The target was the middle component of a three-component ABC system from Campylobacterales, or possibly one domain of it. Its binding site was a mostly helical surface that mixed nonpolar side chains with polar and charged ones.

Target sequence: MNDTYNNIGISIVGFLSIIRFFDEIEYSKSLLINPILLHNKTVTYLKSRTTKPKGIEDLITSKIELFFDFNKRYYSFLELSINTIIIAQKMNFITLQNSKIIPIKEQIDKFDFSNESLGTRAINIIQASEKLSVLLKQENTDSLYFTLRIEI

The starting design was a 94-residue minibinder: MDDIDDDLDDGVGEALDQFVKKVKETDGTDSDDIKLAKRLAKVLVRILMRNLKNSDNSKSFEFTKEFFDDNPDVAVEIFKDLKRIRKRFRRKRR

Structure prediction before any mutation:
């Protein structure tokens, strides 16, 4: 069974739901979105009203099982993550300037993130997205990669 | 011989050669940097080949090729970001 078409749609939703909170984002930081947001158990935990992690390290230590072998998960999503950047640019949701991804806010604002017909998985991802955006913003990319144990 | 296959092979090969060339031009490139570049190159090939094999979507290869033609430095910039991150790991572990 090929999940590529379902994965790209969900990946676009996850990507837009995060970058809408940024003025600009490094390519490397954007590659962290899918391995976290496209992991259903992590999204279920993050979207809970009582889940209030202070940072990525706090999130990991509170639910270590969600991040077991995160390095493999990072690389397994790398193709989808890069393809999502390609599609987002062609759909005019982003521009690529100064080695950064620049959200086109007026175009992203046309996307209805409250649309119930997006499906349960997309709705759950959107509900978790603001918490994740805060966690990604408050640390530089180098620290995020180190804390997540990503081997480069 | 299929003209589309010839065009795809030539275009894929040239894009990968340009990426590898730019990686080699990056200061301080070591064997671990080359491994990272090869991993990224494999990802790029998978994106292109998936679009090629999906011939019912007749525009998907052209779409991906146009993206890299318009944004030739994206793969290099991703590589540079990840290389920078690895260098900081090495400083922290000293």
């Amino acid at each position: 069974m090929n999940d590529t078409y379902n994965n790209i749609g969900i990946s676009i939703v996850g990507f837009l739901s995060i970058i809408r909170f940024f003025d600009e984002i490094e390519y490397s930081k954007s590659l962290l979105i899918n391995p976290i947001l496209l992991h259903n158990k992590t999204v279920t935990y993050l979207k809970s009203r009582t889940t209030k992690p202070k940072g990525i390290e706090d999130l990991i230590t509170s639910k270590i099982e969600l991040f077991f072998d995160f390095n493999k998960r990072y690389y397994s999503f790398l193709e989808l993550s890069i393809n999502t950047i390609i599609i987002a640019q062609k759909m005019n949701f982003i521009t690529l300037q100064n080695s950064k991804i620049i959200p086109i806010k007026e175009q992203i604002d046309k996307f209805d993130f409250s649309n119930e017909s997006l499906g349960t998985r997309a709705i759950n991802i959107i509900q978790a997205s603001e918490k994740l955006s805060v966690l990604l913003k408050q640390e530089n990319t180098d620290s995020l990669y180190f804390t997540l144990r990503i081997e480069i | 011989m299929d003209d589309i296959d010839d065009d795809l092979d030539d275009g894929v090969g040239e894009a990968l050669d340009q990426f590898v060339k730019k990686v080699k031009e990056t200061d301080g490139t070591d064997s671990d940097d080359i491994k990272l570049a090869k991993r990224l190159a494999k990802v790029l090939v998978r994106i292109l080949m998936r679009n090629l094999k999906n011939s019912d979507n007749s525009k998907s290869f052209e779409f991906t090729k146009e993206f890299f033609d318009d944004n030739p430095d994206v793969a290099v910039e991703i590589f540079k970001d990840l290389k920078r991150i690895r260098k900081r790991f090495r400083r922290k572990r000293r």

The binder met the site through its second and third helices and the loop between them. Each round made swaps in the binder on top of the incumbent, the best design so far. All structures and outcomes here were computed predictions, and none was measured in a laboratory.

The first round made V43->I, R50->T and N54->A. Predicted affinity rose, and this design became the incumbent. On the second helix, I43 lay against target L78 and E79 as valine had, perhaps filling the space better with its extra carbon. T50 gave up arginine's salt bridge to target E79, and position 54 had no lasting contact either way. No single swap could be credited.

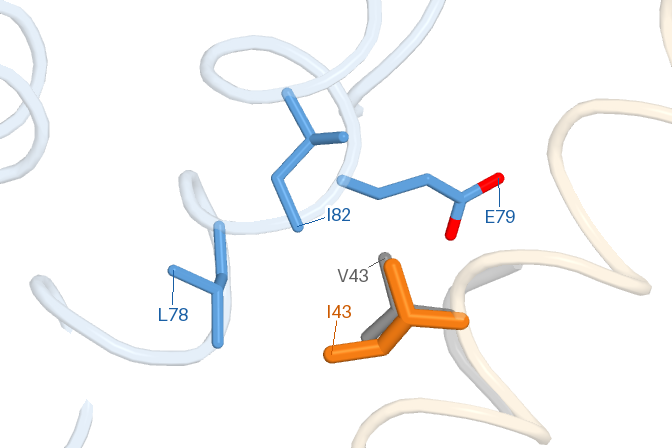
V43->I beside target L78, E79 and I82, with the old side chain gray, the new one orange and target residues blue. Here and below, any dashes link polar atoms that lie close in one sampled model; the description keeps to bonds found in a majority of the models.

Round 2 tried I43->T, L82->A and R88->Q, for a large predicted loss. The complex could not be placed reliably. Binder I43 had rested on target L78 and E79, binder L82 on target Y145 and I152, and binder R88 on target D142. Shrinking the nonpolar side chains and removing a charge beside an acid could each have contributed.

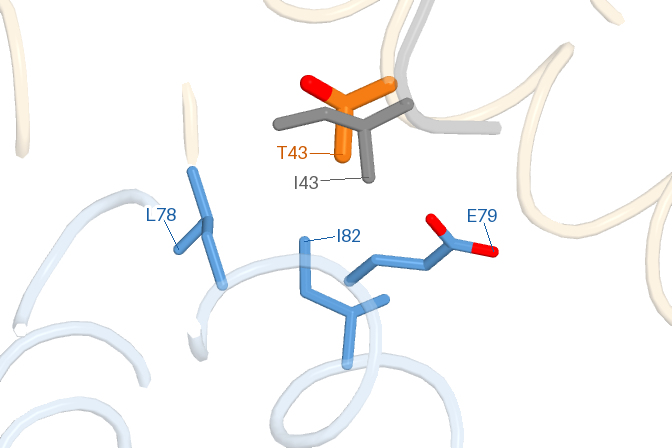
I43->T with target L78, E79 and I82.

With F63->W, E77->T and F89->M in round 3, predicted affinity held about level, and the incumbent stayed. In the loop, W63 kept target K90 but lost I87. On the third helix, T77 still touched target Y27 and S99 without the hydrogen bond to S99, while M89 covered target Y145 and F146 as phenylalanine had. Binder E66 gained a salt bridge to target K90, possibly offsetting the losses.

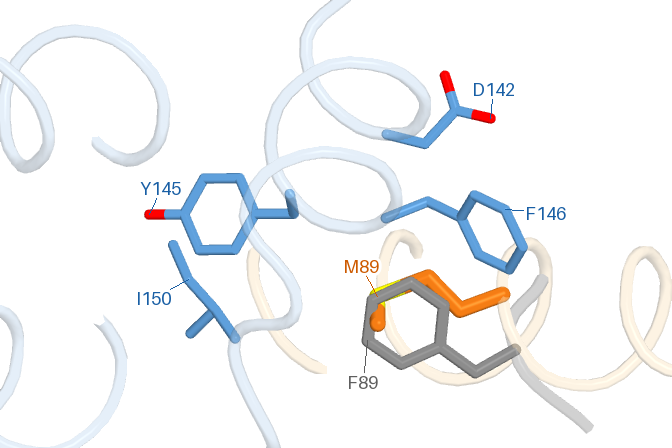
F89->M with target D142, Y145, F146 and I150.

Round 4 paired R39->Y with F67->W, and predicted affinity fell. Y39, on the second helix, stayed against target Y75 but lacked arginine's hydrogen bond to it. W67 kept target I86 while leaving Q89 and L96, and binder L36 and F68 lost contacts too. The missing bond or the added bulk in the loop may have been responsible.

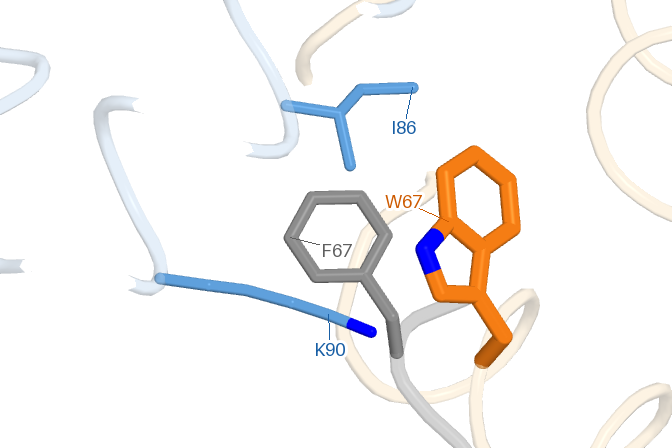
F67->W with target I86 and K90, the old binder laid onto the new pose.

L44->V and R46->V, in round 5, brought a steep predicted loss and left the binding geometry uncertain. Binder L44 had only grazed target I82, but R46 had formed a salt bridge with target E79. Valine could not replace that charge, and placing branched, helix-disfavoring valines so close together may also have unsettled the second helix.

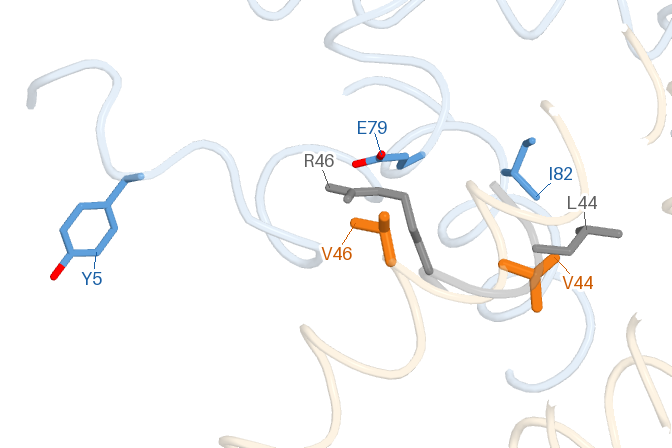
R46->V and L44->V with target Y5, E79 and I82.

Round 6 made F68->V and E77->L. Predicted affinity dropped. The smaller V68 no longer reached target I86, and L77 kept target Y27 but exchanged S99, with its hydrogen bond, for N98. Binder F63 also came off target I87 and K90, and binder D81 moved near the like-charged target E26. The cost may have come from these changes together.

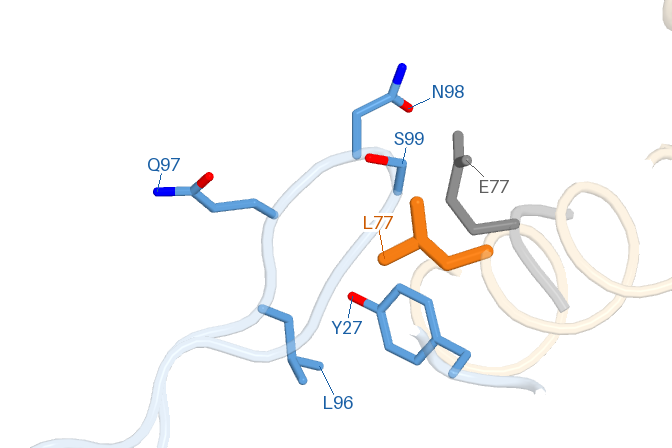
E77->L with target Y27, L96, Q97, N98 and S99.

In round 7, I43->V and R86->K gave a predicted loss. V43 still met target L78 and E79, and binder K86 still met target I152, so their contacts explained little, though binder D81 again approached target E26. Alongside round 1, the result suggested a preference for isoleucine at 43, without isolating it.

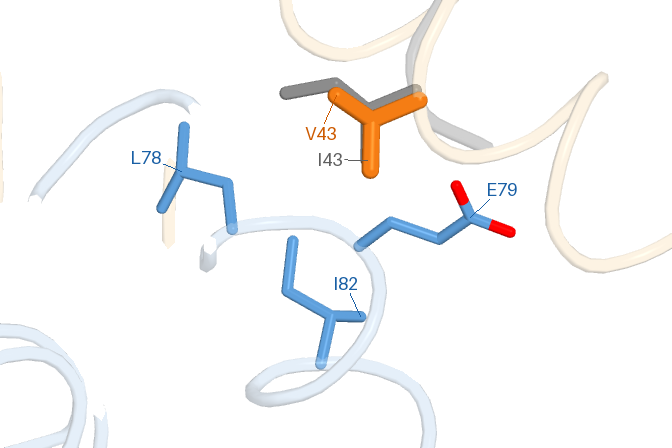
I43->V with target L78, E79 and I82.

Round 8 combined L44->M, F67->N and F89->Y, leaving predicted affinity essentially unchanged and the incumbent in place. M44 reached target I86, while N67 let go of target I86, Q89 and L96. Y89 kept its ring against target Y145 and F146 and added hydrogen bonds to their backbone. These gains may have balanced the contacts shed by the loop.

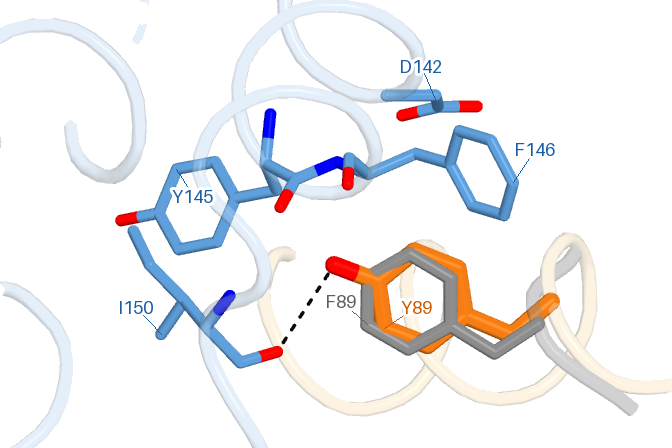
F89->Y with target D142, Y145, F146 and I150.

Round 9 introduced I43->P and K92->V. Predicted affinity fell sharply, and no dependable complex emerged. Binder I43 had sat on target L78 and E79, and binder K92 on target F146. Proline cannot donate a helical backbone hydrogen bond, so distortion of the second helix was a plausible cause.

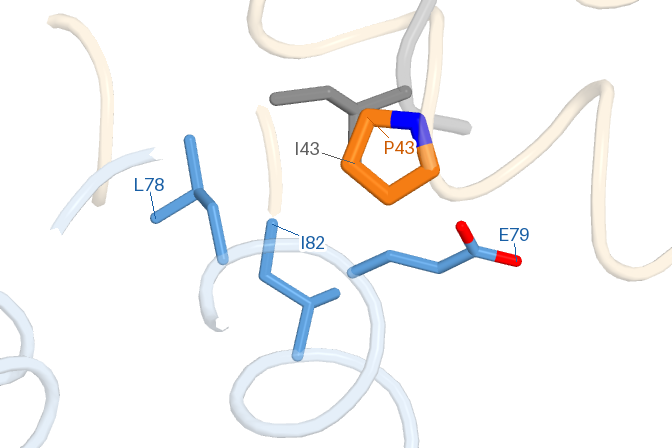
I43->P with target L78, E79 and I82.

F67->P and R84->W, in round 10, produced a predicted gain and a new incumbent. P67 gave up phenylalanine's contacts with target I86, Q89 and L96, and W84, on the third helix, lay against target D142 in place of a salt bridge. Elsewhere, binder I43 reached target I82, binder V74 reached target I85, and binder N51 hydrogen-bonded to target N83, while binder F63 left target I87 and K90. A stiffer loop may have helped seat the helices, or tryptophan's broad ring may have added useful surface.

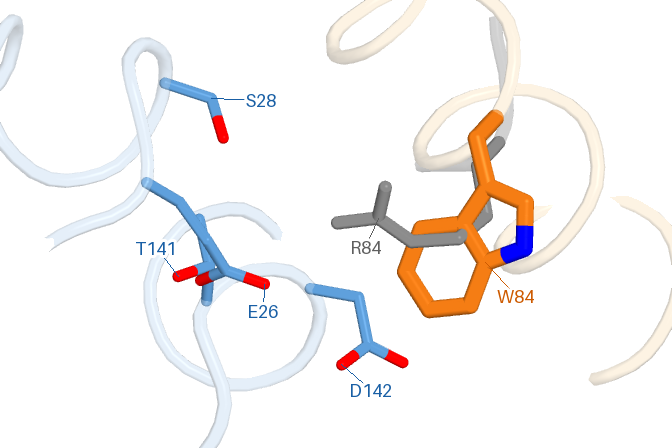
R84->W with target E26, S28, T141 and D142.

Round 11 tried A75->F, F89->Q and K92->R, with no real change in predicted affinity. Binder F75 made new contact with target I82 and I86, but binder F68 and V74 lost their hold on that same I86. Binder Q89 traded target Y145 and F146 for a hydrogen bond to the backbone of I150, and R92 formed a salt bridge with target D142. The incumbent stood.

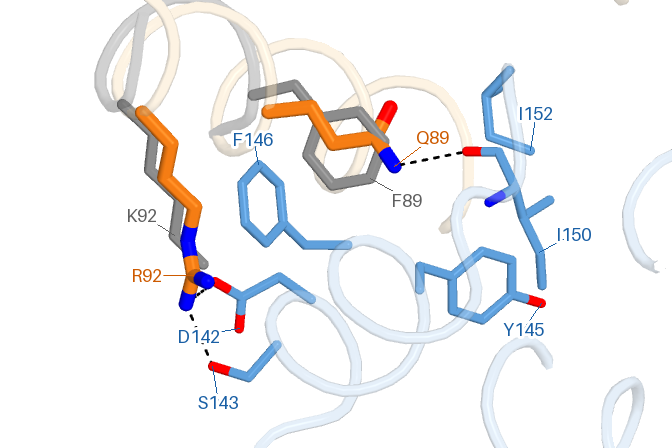
F89->Q and K92->R with target D142, S143, Y145, F146, I150 and I152.

After E77->D and D81->Q in round 12, predicted affinity was about the same, and neither swap was kept. The shorter D77 preserved the hydrogen bond to target S99. Q81 retained the bonds to target Y27 and S28 and also reached the backbone of S99. This polar patch seemed to accept different side chains that could still hydrogen-bond.

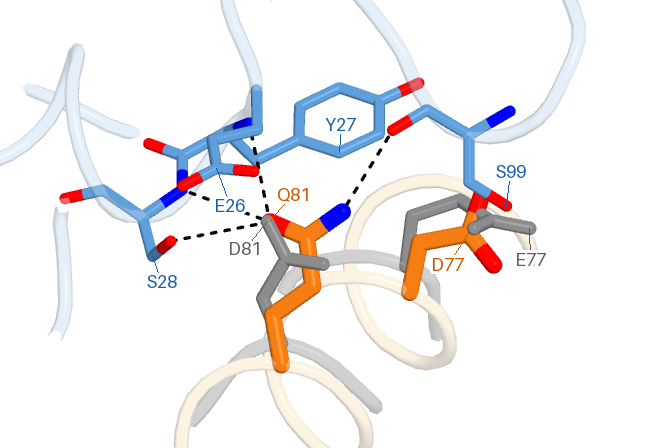
D81->Q and E77->D with target E26, Y27, S28 and S99.

Round 13 made T50->R and F89->Q, and predicted affinity stayed flat. R50 restored the salt bridge to target E79, while binder Q89 again left target Y145 and F146 for the backbone of I150. Either both swaps mattered little or their effects cancelled, and the incumbent remained.

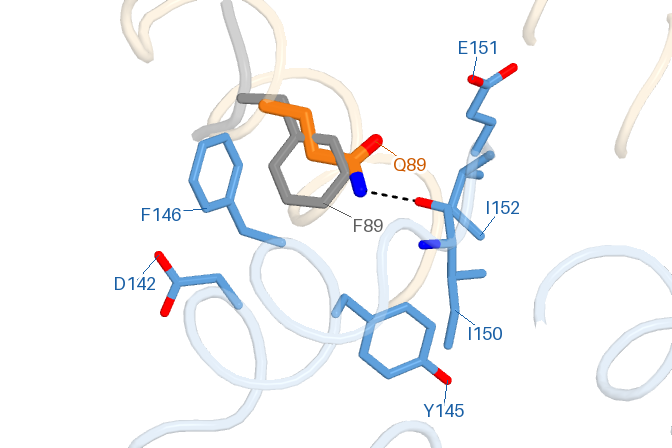
F89->Q with target D142, Y145, F146, I150, E151 and I152.

V74->L and K92->R lowered predicted affinity in round 14. Binder L74, on the third helix, touched target Y27, I85 and I86 as valine had, and R92 bonded to target D142 and S143. However, binder I78 lost target L31, and binder E77 had less contact with target S99. The longer leucine may have held the helix slightly off the surface.

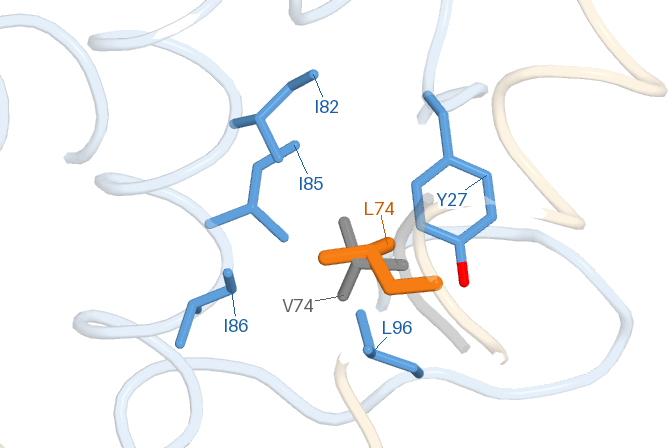
V74->L with target Y27, I82, I85, I86 and L96.

Round 15 brought F63->E, L82->Q and I85->L, and the predicted loss was large. The binder shifted on the target. E63 abandoned target G9 and M91, while binder Q82 hydrogen-bonded to target Y74 and kept I152 but lost Y145. Binder L85 retained its partners and added target T141. Putting polar groups where nonpolar ones had fitted was a likely cost.

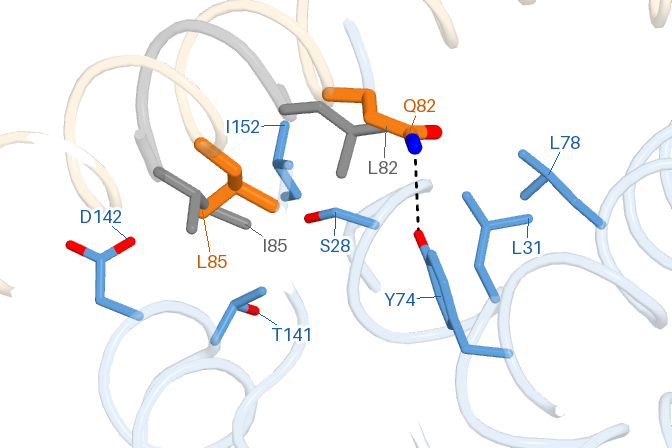
I85->L and L82->Q with target S28, L31, Y74, L78, T141, D142 and I152.

Round 16 joined V74->L with E77->D, and predicted affinity declined. Both positions kept their partners, yet binder I78 again lost target L31, and binder N51 lost its hydrogen bond to target N83. Leucine at 74 had now accompanied different swaps, each tolerated in another round, which made it the likelier cause.

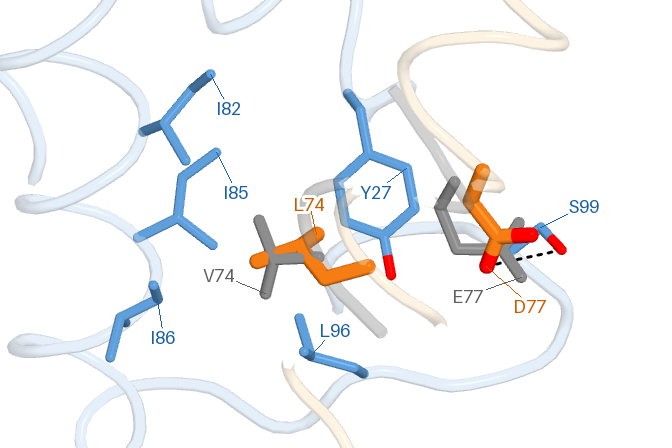
V74->L and E77->D with target Y27, I82, I85, I86, L96 and S99.

I47->F and K92->L, in round 17, sent predicted affinity far down, with no trustworthy arrangement of the chains. Binder I47 had nestled among target E79, I82, N83 and I86, whereas K92 had only brushed target D142, S143 and F146. A rigid ring probably crowded the space that isoleucine had filled.

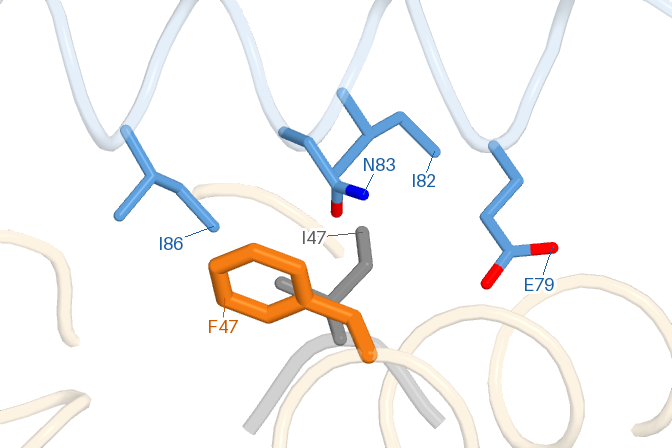
I47->F with target E79, I82, N83 and I86.

Round 18 made R46->L, D81->P and F89->L. A heavy predicted loss followed, and the binder's position was unresolved. The swaps removed the salt bridge from R46 to target E79, the hydrogen bonds from D81 to target Y27 and S28, and the ring against target Y145 and F146. Proline may also have bent the third helix.

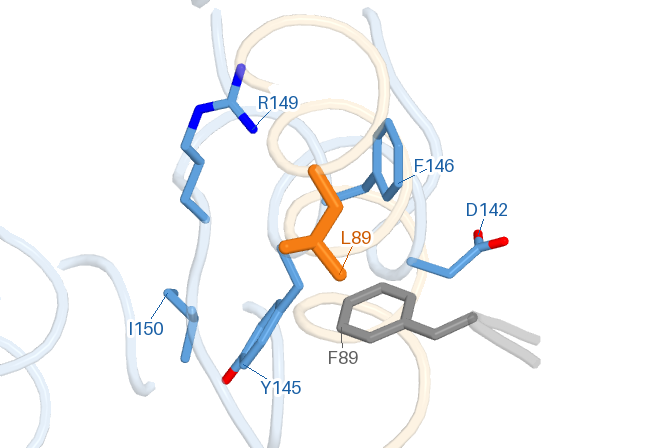
F89->L with target D142, Y145, F146, R149 and I150, the variant laid onto the earlier design's pose.

The best design came from round 10 and carried V43->I, R50->T, N54->A, F67->P and R84->W. Its modelled interface was confident, and its predicted affinity was far above that of the start.

Final sequence: MDDIDDDLDDGVGEALDQFVKKVKETDGTDSDDIKLAKRLAKILVRILMTNLKASDNSKSFEFTKEPFDDNPDVAVEIFKDLKWIRKRFRRKRR

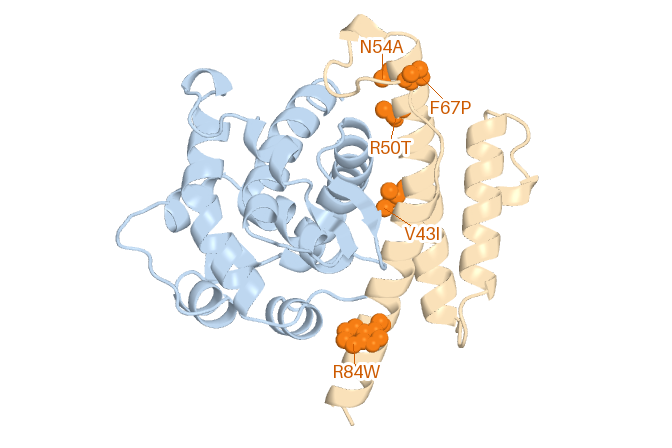
The whole final complex, with the target pale blue, the binder pale orange and side chains that differ from the start as orange spheres.

For this target, the predictions favored closely fitted aliphatic side chains on both binder helices. Isoleucines at binder 43 and 47 covered the target helix from L78 to I86. Valine at 74 and isoleucine at 78 lay against target Y27 and nearby nonpolar residues, while leucine at 82 and isoleucine at 85 met target Y145 and I152.

Around that core, the favored design placed arginines at 39, 46 and 88 by target Y75, E79 and D142, and hydrogen-bonding side chains at 77 and 81 by target S99 and S28. Loop proline at 67 and tryptophan at 84 were favored as a pair, and position 89 accepted methionine, tyrosine or glutamine. Although every swap was tested alongside others, the predictions argued against proline within the contact helices, extra bulk at 47 or 74, small or polar residues at 43 or 82, and removing the positive charge at 46.